# Side-chain changes in a nanobody designed against an ArsR family regulator

The surface covered by this nanobody is mostly helical and largely hydrophobic, with charged side chains at its margin. It is formed by an N-terminal stretch and the C-terminal helix of the target, a DNA-binding transcriptional regulator of the ArsR family from Sphingomonadaceae.

Target sequence, possibly a single domain of the protein: MEPTLQIDTLAALANETRLSVYRALKAAGPNGLAAGALASELSIAPNSLSNHLGILTRAGVVARRRHGRSIIYSANPDRVRALAKLLVDS

Starting nanobody (VHH): QWQLVESGGGLVQAGGSLRLSCTASGFTSRPILIGWYRQTAGNEREWVAFIFLNFEPLYADSVKGRFTISRDNAKNTVYLQMNSLKPEDTAVYYCATRSLDGGGEMSWGQGTPVTVSS

Predicted complex (target, then binder):
């Protein structure tokens, strides 16, 4: 992965709201949270949260899965560490 | 232009502790990474501990459990608490940061020497 692309991907993560979303998902552990529960916990408007989750998912630091009729989001802390190591090693 | 200023280095006996500080001045940019490298004589700099995206700490295996990195957001300062120091921790410690504003390049402090005697 080119350093400029890595930085652009990480720029998508450099946002206070997205960091709060990531922290809440990391605290929820591997079971994750549905978007509604996450919006309520963080007091974030659903449309705004949807945009933030999209950005986090595309960056690979959040995963989504379908569970019945719900979409569940979970943190990917190994991916976050891998991205950080690429930057400190480069 | 902004600068990183380190402090807190010195001489300490093995088993002792030191706390390093690094303050960023001149700019108010938010770093992707901020933390510490170290360099021993005749070797390349090696990373020690970093804060990634303002909360995710990373540690080199050689310092896990002994060193703790932390940040005071109000003072734009990062700290390295070094406990249970060993002679092999002897090095010049450099504060370093990577931000979006600088094209992603690493910015370095002047270095602060740490000597651990047995």
């Amino acid at each position: 992965m080119e350093p400029t692309l890595q930085i652009d991907t990480l720029a998508a993560l450099a946002n206070e709201t997205r960091l709060s979303v990531y922290r809440a998902l990391k605290a929820a552990g591997p079971n994750g949270l549905a978007a509604g529960a996450l919006a309520s916990e963080l007091s974030i408007a659903p449309n705004s949260l949807s945009n933030h989750l999209g950005i986090l998912t595309r960056a690979g630091v959040v995963a989504r899965r379908r569970h019945g009729r719900s979409i569940i989001y979970s943190a990917n802390p190994d991916r976050v560490r891998a991205l950080a190591k690429l930057l400190v090693d480069s | 232009q902004w600068q990183l200023v380190e402090s807190g280095g010195g001489l300490v006996q093995a088993g002792g502790s030191l706390r390093l500080s690094c303050t960023a001045s001149g700019f108010t940019s938010r770093p992707i990474l901020i933390g510490w490298y170290r360099q021993t004589a005749g070797n390349e700099r090696e990373w020690v501990a970093f804060i990634f995206l303002n909360f995710e700490p990373l540690y080199a295996d050689s310092v896990k459990g002994r060193f703790t990195i932390s940040r005071d957001n109000a003072k734009n300062t990062v700290y390295l608490q070094m406990n249970s120091l060993k002679p092999e921790d002897t090095a010049v410690y450099y504060c370093a940061t990577r931000s979006l504003d600088g094209g992603g390049e690493m910015s370095w402090g002047q270095g602060t020497p740490v000597t651990v005697s047995s």

Residues are numbered sequentially along each chain, not by an antibody scheme. All structures and outcomes are computed predictions, and real binding may differ.

In the starting design, the binder's CDR2 spans the surface: Phe52 rests against target Leu10, Val80 and Ala84, Leu53 against target Leu13, and Phe55 against target Leu19, Tyr22 and Arg23. Binder Leu33, Tyr37, Trp47, Phe50 and Arg98 gather around the target's C-terminal Leu87, Val88 and Ser90. Each variant is made from, and compared with, the parent sequence, meaning the best design up to that point.

## R30Y

R30Y, applied to the starting design, yields a binder predicted to be about equivalent to it. Arg30, in CDR1, only grazes target Glu16, and the tyrosine finds no lasting partner, although binder Asn54 gains a backbone hydrogen bond to target Arg23. This peripheral charge appears to contribute little, and the mutation is not kept.

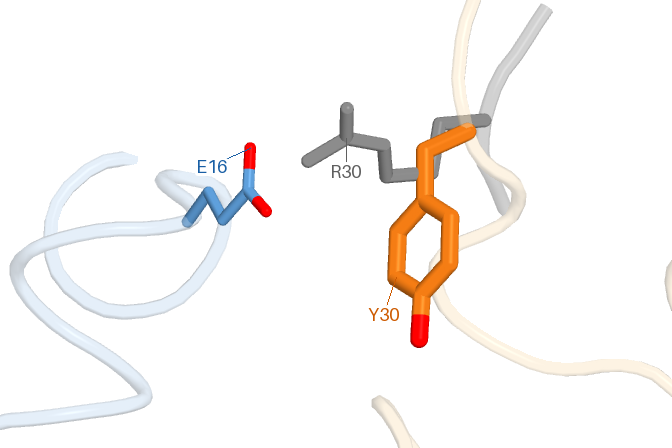
R30Y beside target Glu16, with the old side chain in gray, the new one in orange and the target residue in blue. The close-ups each come from a single predicted structure, whose polar contacts are dashed; the text goes by what most predictions agree on, which may be fewer bonds.

## F52I/R98A

F52I/R98A likely makes the nanobody a far looser binder than the parent sequence. In the parent, Phe52 lies on target Leu10, Val80 and Ala84, while Arg98 of CDR3 leans on target Leu87 and hydrogen-bonds to its backbone and to target Ser90. The variant cannot be placed reliably on the target. Losing the ring, the hydrogen bonds or both could be responsible.

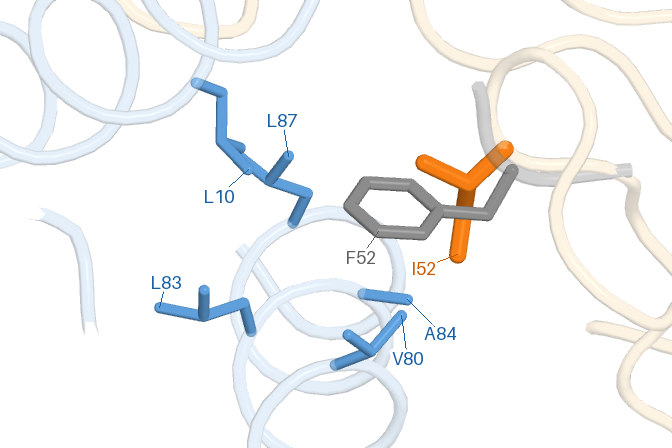
F52I laid onto the parent's pose, among target Leu10, Val80, Leu83, Ala84 and Leu87.

## N54G

The modelled interaction of the N54G variant keeps roughly the strength of the parent's. Binder Asn54 brushes target Leu19, whereas the glycine brushes target Arg23. Binder Leu53 gains a backbone hydrogen bond to that arginine, and binder Phe55 reaches target Val80. The asparagine side chain seems dispensable here, but the parent sequence stands.

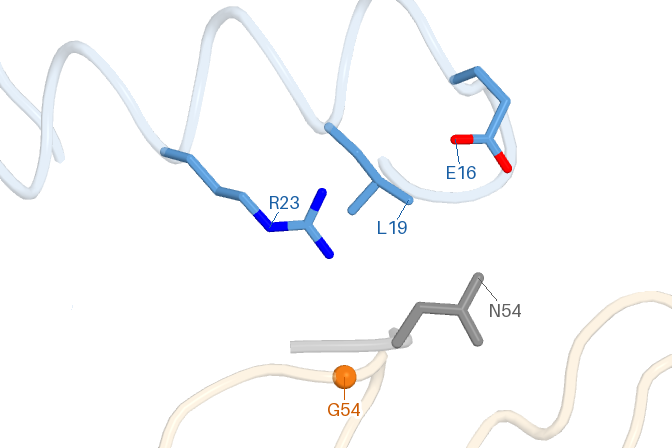
N54G with target Glu16, Leu19 and Arg23.

## L53G/L100Y

L53G/L100Y yields a much looser predicted binder, with no dependable binding geometry. Glycine removes the side chain that covered target Leu13, and tyrosine puts a larger, more polar group where binder Leu100 lightly touched target Ile7 and Ala11. Either lost packing or crowding could explain the result.

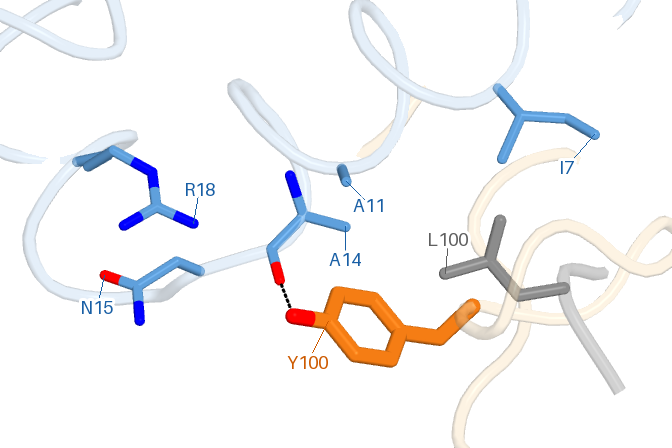
L100Y near target Ile7, Ala11, Ala14, Asn15 and Arg18.

## F50H/L58F/R98D

F50H/L58F/R98D is expected to loosen binding greatly. In the parent, Phe50 contacts target Val88, Leu58 contacts target Arg81 and Ala84, and Arg98 holds target Leu87 and Ser90. The variant's placement is uncertain. Aspartate cannot donate arginine's hydrogen bonds, and histidine is a more polar partner for valine, but no single mutation can be blamed.

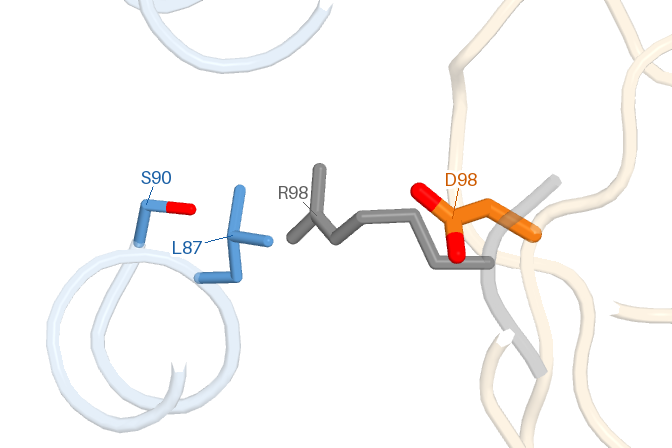
R98D superimposed on the parent's pose, beside target Leu87 and Ser90.

## L53M

The L53M variant approximately keeps the computed binding strength of the parent sequence. Methionine preserves the leucine's contact with target Leu13 and extends to target Ala14. The site evidently accepts another flexible hydrophobic chain, though the added reach brings no clear benefit, and leucine stays.

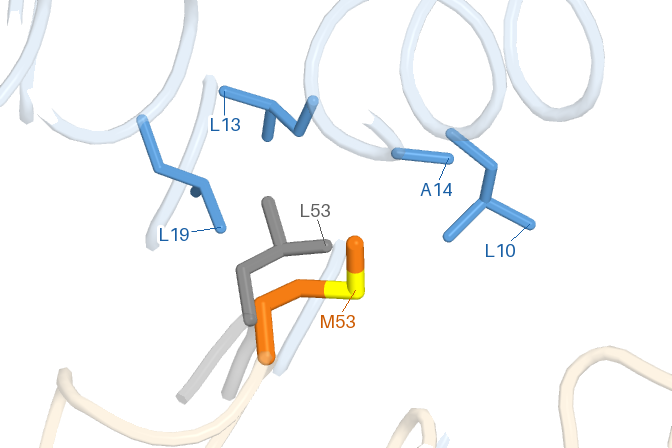
L53M facing target Leu10, Leu13, Ala14 and Leu19.

## L53G/E56V/R98F

Applying L53G/E56V/R98F yields a binder predicted to be far looser. The mutations remove the side chains that pack against target Leu13, form a salt bridge with target Lys26, and hydrogen-bond to target Leu87 and Ser90, respectively. No credible complex emerges, plausibly because several separate parts of the interface are disturbed together.

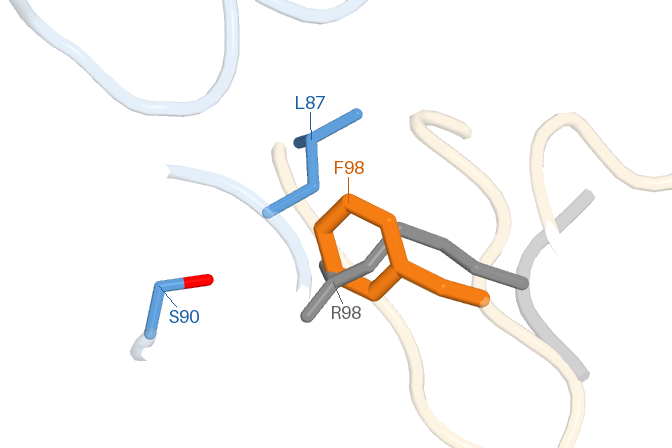
R98F laid onto the parent's pose, with target Leu87 and Ser90.

## L53G

L53G alone likely makes the nanobody a looser binder than its parent. Without the leucine that rests on target Leu13, its position on the target becomes uncertain. Since methionine is tolerated, position 53 appears to need hydrophobic bulk, and glycine may also make the loop too mobile. This loss probably contributes to the earlier results involving L53G.

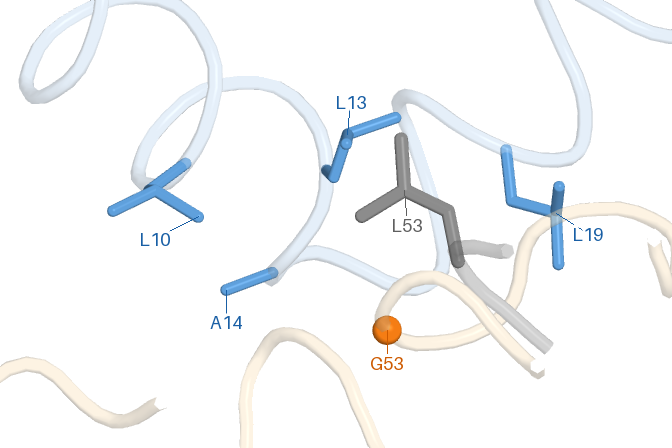
L53G opposite target Leu10, Leu13, Ala14 and Leu19.

## I32V/L53F

The predicted interaction of the I32V/L53F variant gains strength over the parent's. Where binder Leu53 met target Leu13, phenylalanine spreads across target Leu10, Leu13, Ala14 and Leu19. Binder Phe52 and Phe55 also pick up target Leu13, and the latter reaches target Val80. Binder residue 32 still only skims target Leu10 and Leu87, and no longer touches target Ile7.

A broad ring filling a hydrophobic hollow would fit the results with glycine, leucine and methionine, although its effect is not separated from that of I32V. Both mutations enter the parent sequence.

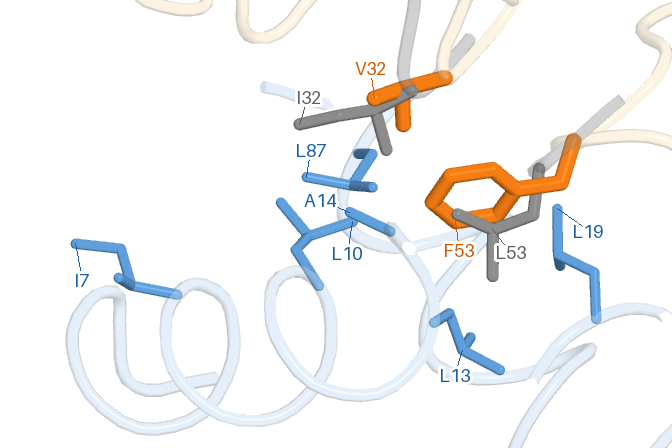
L53F and I32V with target Ile7, Leu10, Leu13, Ala14, Leu19 and Leu87.

## P31I/I34M/G104L

P31I/I34M/G104L, applied to this new parent, yields a tighter binder in the prediction. In CDR3, Gly104 had no stable contact, whereas leucine lies against target Ile7 and Leu10. Binder residues 31 and 34 have no persistent target partner before or after. Binder Val32 settles onto target Leu10, while binder Arg30 loses a salt bridge to target Glu16 and binder Phe52 and Phe55 release target Leu13.

Covering more of the target's N-terminal helix is a plausible source of the gain, but the CDR1 mutations may also reshape their loop. All three are carried forward.

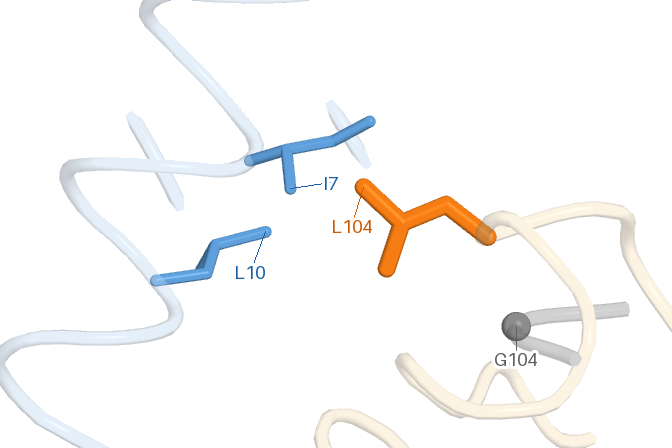
G104L beside target Ile7 and Leu10.

## F52V/R98W

F52V/R98W is expected to make the binder looser than the parent sequence. Binder Phe52 touched target Leu10, Val80, Leu83 and Ala84, of which valine retains only Val80. Tryptophan lies on target Leu87 and Val88 but forms none of the arginine's hydrogen bonds. The nanobody shifts, gaining contacts such as its Trp47 with target Lys85, while its Phe53 leaves target Leu10. The new packing apparently fails to repay these losses.

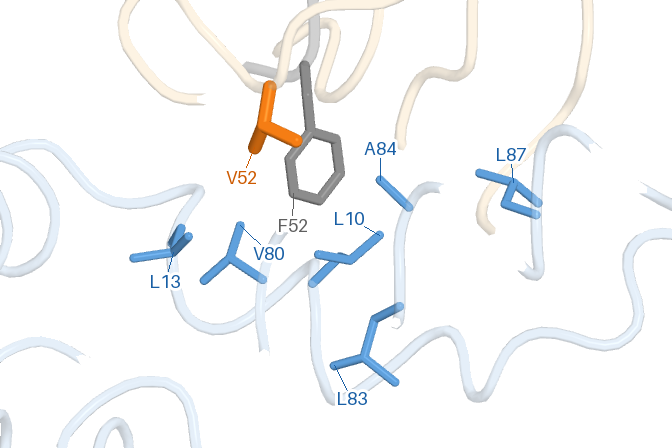
F52V among target Leu10, Leu13, Val80, Leu83, Ala84 and Leu87.

## N54F/R98L

The N54F/R98L variant loses much of its parent's predicted binding strength and has no trustworthy pose. In the parent, Asn54 makes a backbone hydrogen bond to target Arg23, and Arg98 bonds to target Leu87 and Ser90. Leucine cannot replace the arginine's polar contacts, and a ring at position 54 may crowd CDR2.

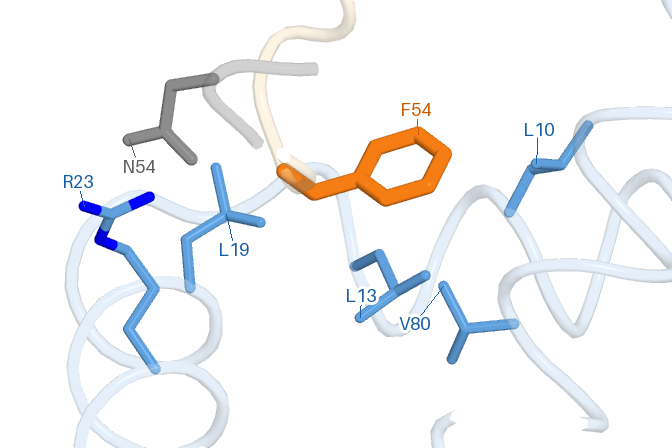
N54F overlaid on the parent's pose, near target Leu13, Leu19 and Arg23.

## F50R/F52S/F53Y

F50R/F52S/F53Y yields a far looser modelled binder, whose orientation is unresolved. In the parent, Phe50 covers target Ala84 and Val88, Phe52 bridges target Leu10 and the C-terminal helix, and Phe53 occupies the hollow around target Leu13. Each replacement brings a charge or hydroxyl to nonpolar surface, where shedding water would probably go uncompensated.

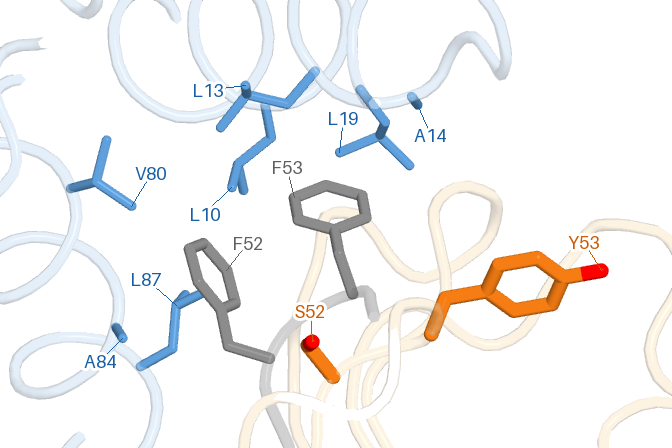
F52S and F53Y laid onto the parent's pose, with target Leu10, Leu13, Leu19, Val80 and Ala84.

## N54G/F55G

N54G/F55G likely makes the nanobody a much looser binder, and it cannot be positioned with confidence. In the parent, Phe55 lies against target Leu19, Tyr22, Arg23 and Val80, next to the backbone hydrogen bond of binder Asn54. Because N54G was neutral in an earlier background, the missing ring is the stronger suspect, although consecutive glycines could also destabilize the turn.

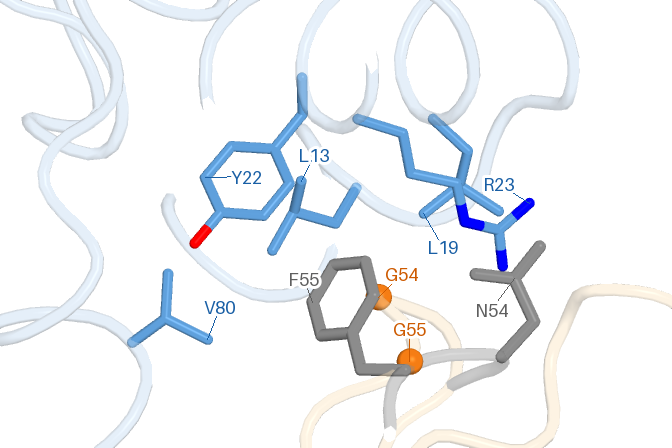
F55G and N54G with target Leu13, Leu19, Tyr22, Arg23 and Val80.

## L58F

The computed interaction of the L58F variant gains strength over that of the parent sequence. Although binder Leu58 touched target Arg81 and Ala84 in the starting design, it has no consistent contact in this parent, and neither does the phenylalanine. The contacts therefore do not explain the improvement. L58F is carried forward.

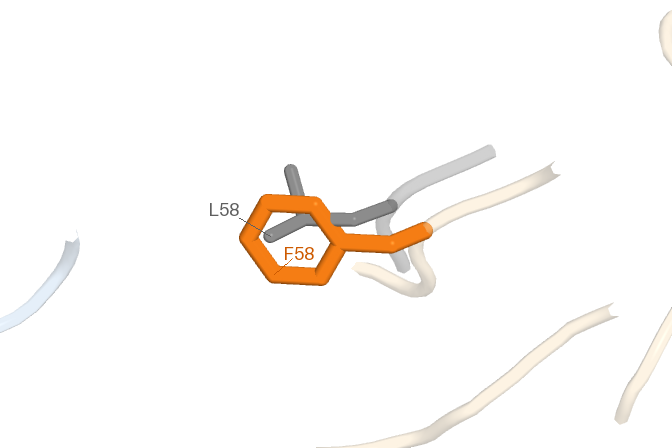
L58F, with no target residue close enough to be drawn.

## M106R

M106R yields a binder of about the same predicted affinity as the parent. Binder Met106 hardly reaches target Leu87, whereas arginine hydrogen-bonds to the backbone of target Ser90. Binder Glu56 gains salt bridges to target Lys26 and Arg81, but binder Tyr37 loses its bond to the backbone of target Val88, and binder Phe52 trades target Leu83 and Leu87 for Leu13. These changes seem to cancel, and methionine remains.

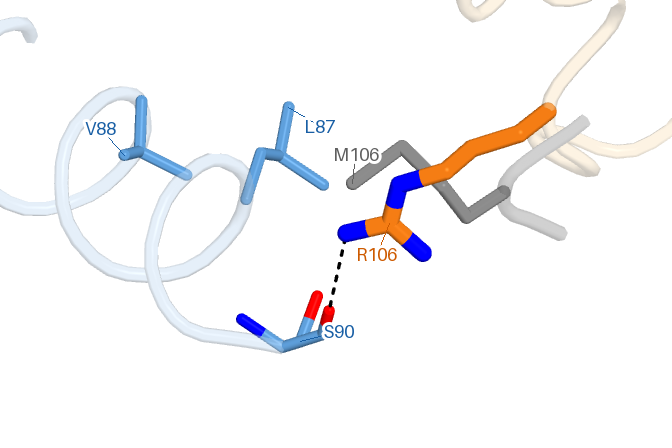
M106R beside target Leu87, Val88 and Ser90.

## N54G/L100F/E105R

N54G/L100F/E105R is predicted to make the binder looser. At position 100, phenylalanine keeps the leucine's contact with target Leu10 and adds target Ala14, while position 105 engages nothing steadily with either charge. The backbone hydrogen bond from binder residue 54 to target Arg23 disappears, as does the contact of binder Phe55 with target Val80. These losses may outweigh the gains, which include contacts with target Lys26 and Ala84, but the earlier neutrality of N54G leaves the cause open.

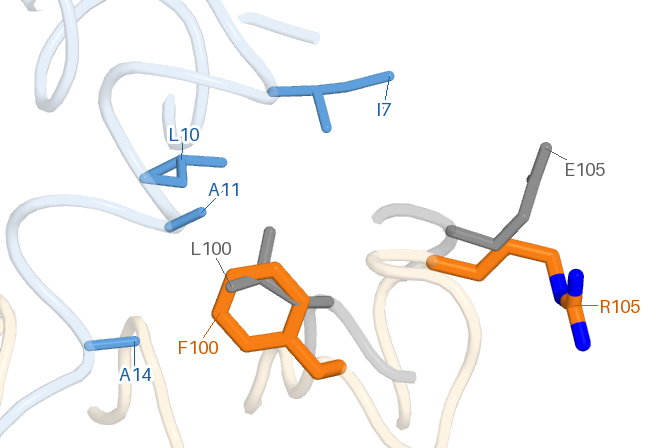
L100F and E105R with target Ile7, Leu10, Ala11 and Ala14.

## V32T/L33R/M106D

The modelled interaction of the V32T/L33R/M106D variant weakens sharply, leaving no reliable arrangement of the two chains. In the parent, Val32 meets target Leu10, Leu33 covers target Leu87 and Val88, and Met106 grazes target Leu87. All three mutations put polar or charged groups beside aliphatic side chains, which probably makes burial costly.

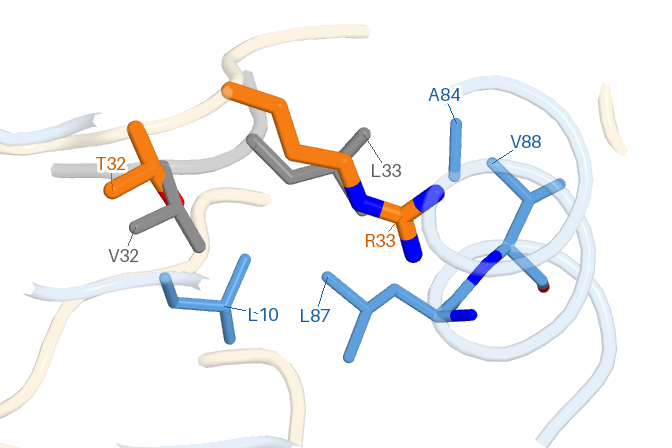
L33R and V32T superimposed on the parent's pose, with target Leu10, Ala84, Leu87 and Val88.

## V32I/F52W/F55W

V32I/F52W/F55W yields a binder expected to be far looser than the parent sequence. Binder Trp52 keeps the phenylalanine's contacts and adds target Leu13, but binder Trp55 holds only target Leu19 and Tyr22, giving up Arg23 and Val80. Binder residues 32, 53 and 100 all lose their packing against target Leu10, though contacts form elsewhere with target Lys26 and Ala84. The larger side chains may prop their neighbours away from the surface.

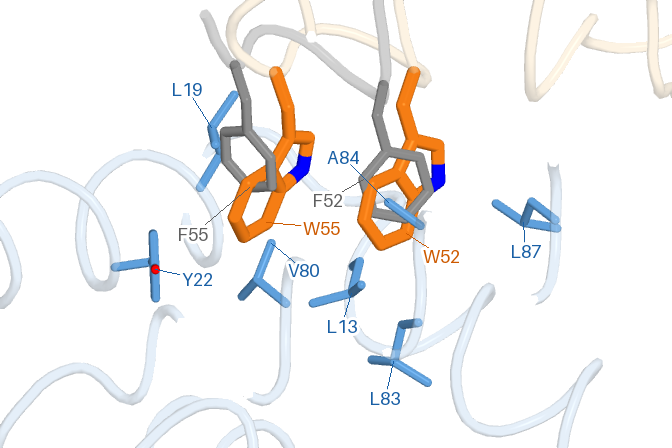
F52W and F55W among target Leu13, Leu19, Tyr22, Val80, Leu83 and Leu87.

## P31I/I32V/I34M/L53F/L58F/G104L

The best design combines I32V/L53F, P31I/I34M/G104L and L58F. It is predicted to bind far better than the starting nanobody, with moderate confidence in the modelled interface.

Final sequence: QWQLVESGGGLVQAGGSLRLSCTASGFTSRIVLMGWYRQTAGNEREWVAFIFFNFEPFYADSVKGRFTISRDNAKNTVYLQMNSLKPEDTAVYYCATRSLDGGLEMSWGQGTPVTVSS

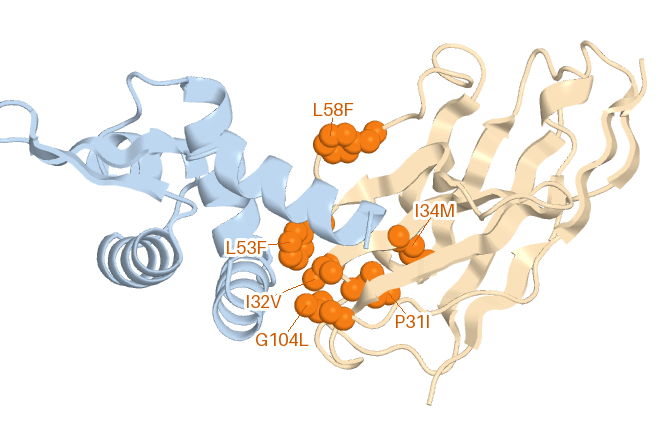
The final complex, with the target in pale blue, the binder in pale orange and side chains that differ from the start as orange spheres.

For this target, the predictions favor an interface built around phenylalanines in the binder's CDR2. Phe52 bridges target Leu10 and the C-terminal helix, Phe53 covers target Leu10, Leu13, Ala14 and Leu19, and Phe55 lies across target Leu19, Tyr22, Arg23 and Val80. Aliphatic side chains at binder positions 32, 100 and 104 complete the enclosure of target Leu10. Phenylalanine is also preferred at binder position 58, for no evident structural reason.

At the target's C-terminus, the favored arrangement pairs hydrophobic cover of target Val88, from binder Leu33, Trp47 and Phe50, with hydrogen bonds to the target backbone from binder Tyr37 and Arg98. Every variant lacking that arginine fares worse, although each carries other mutations too.

The predictions disfavor glycine at binder position 53, along with combinations that shrink the central rings, enlarge them to tryptophan, or put polar groups against the hydrophobic surface. Single changes of charge at the margin, at binder positions 30 and 106, make little difference. The best expected binding comes from closely fitted nonpolar side chains in the centre, with hydrogen bonds securing the end of the target's last helix.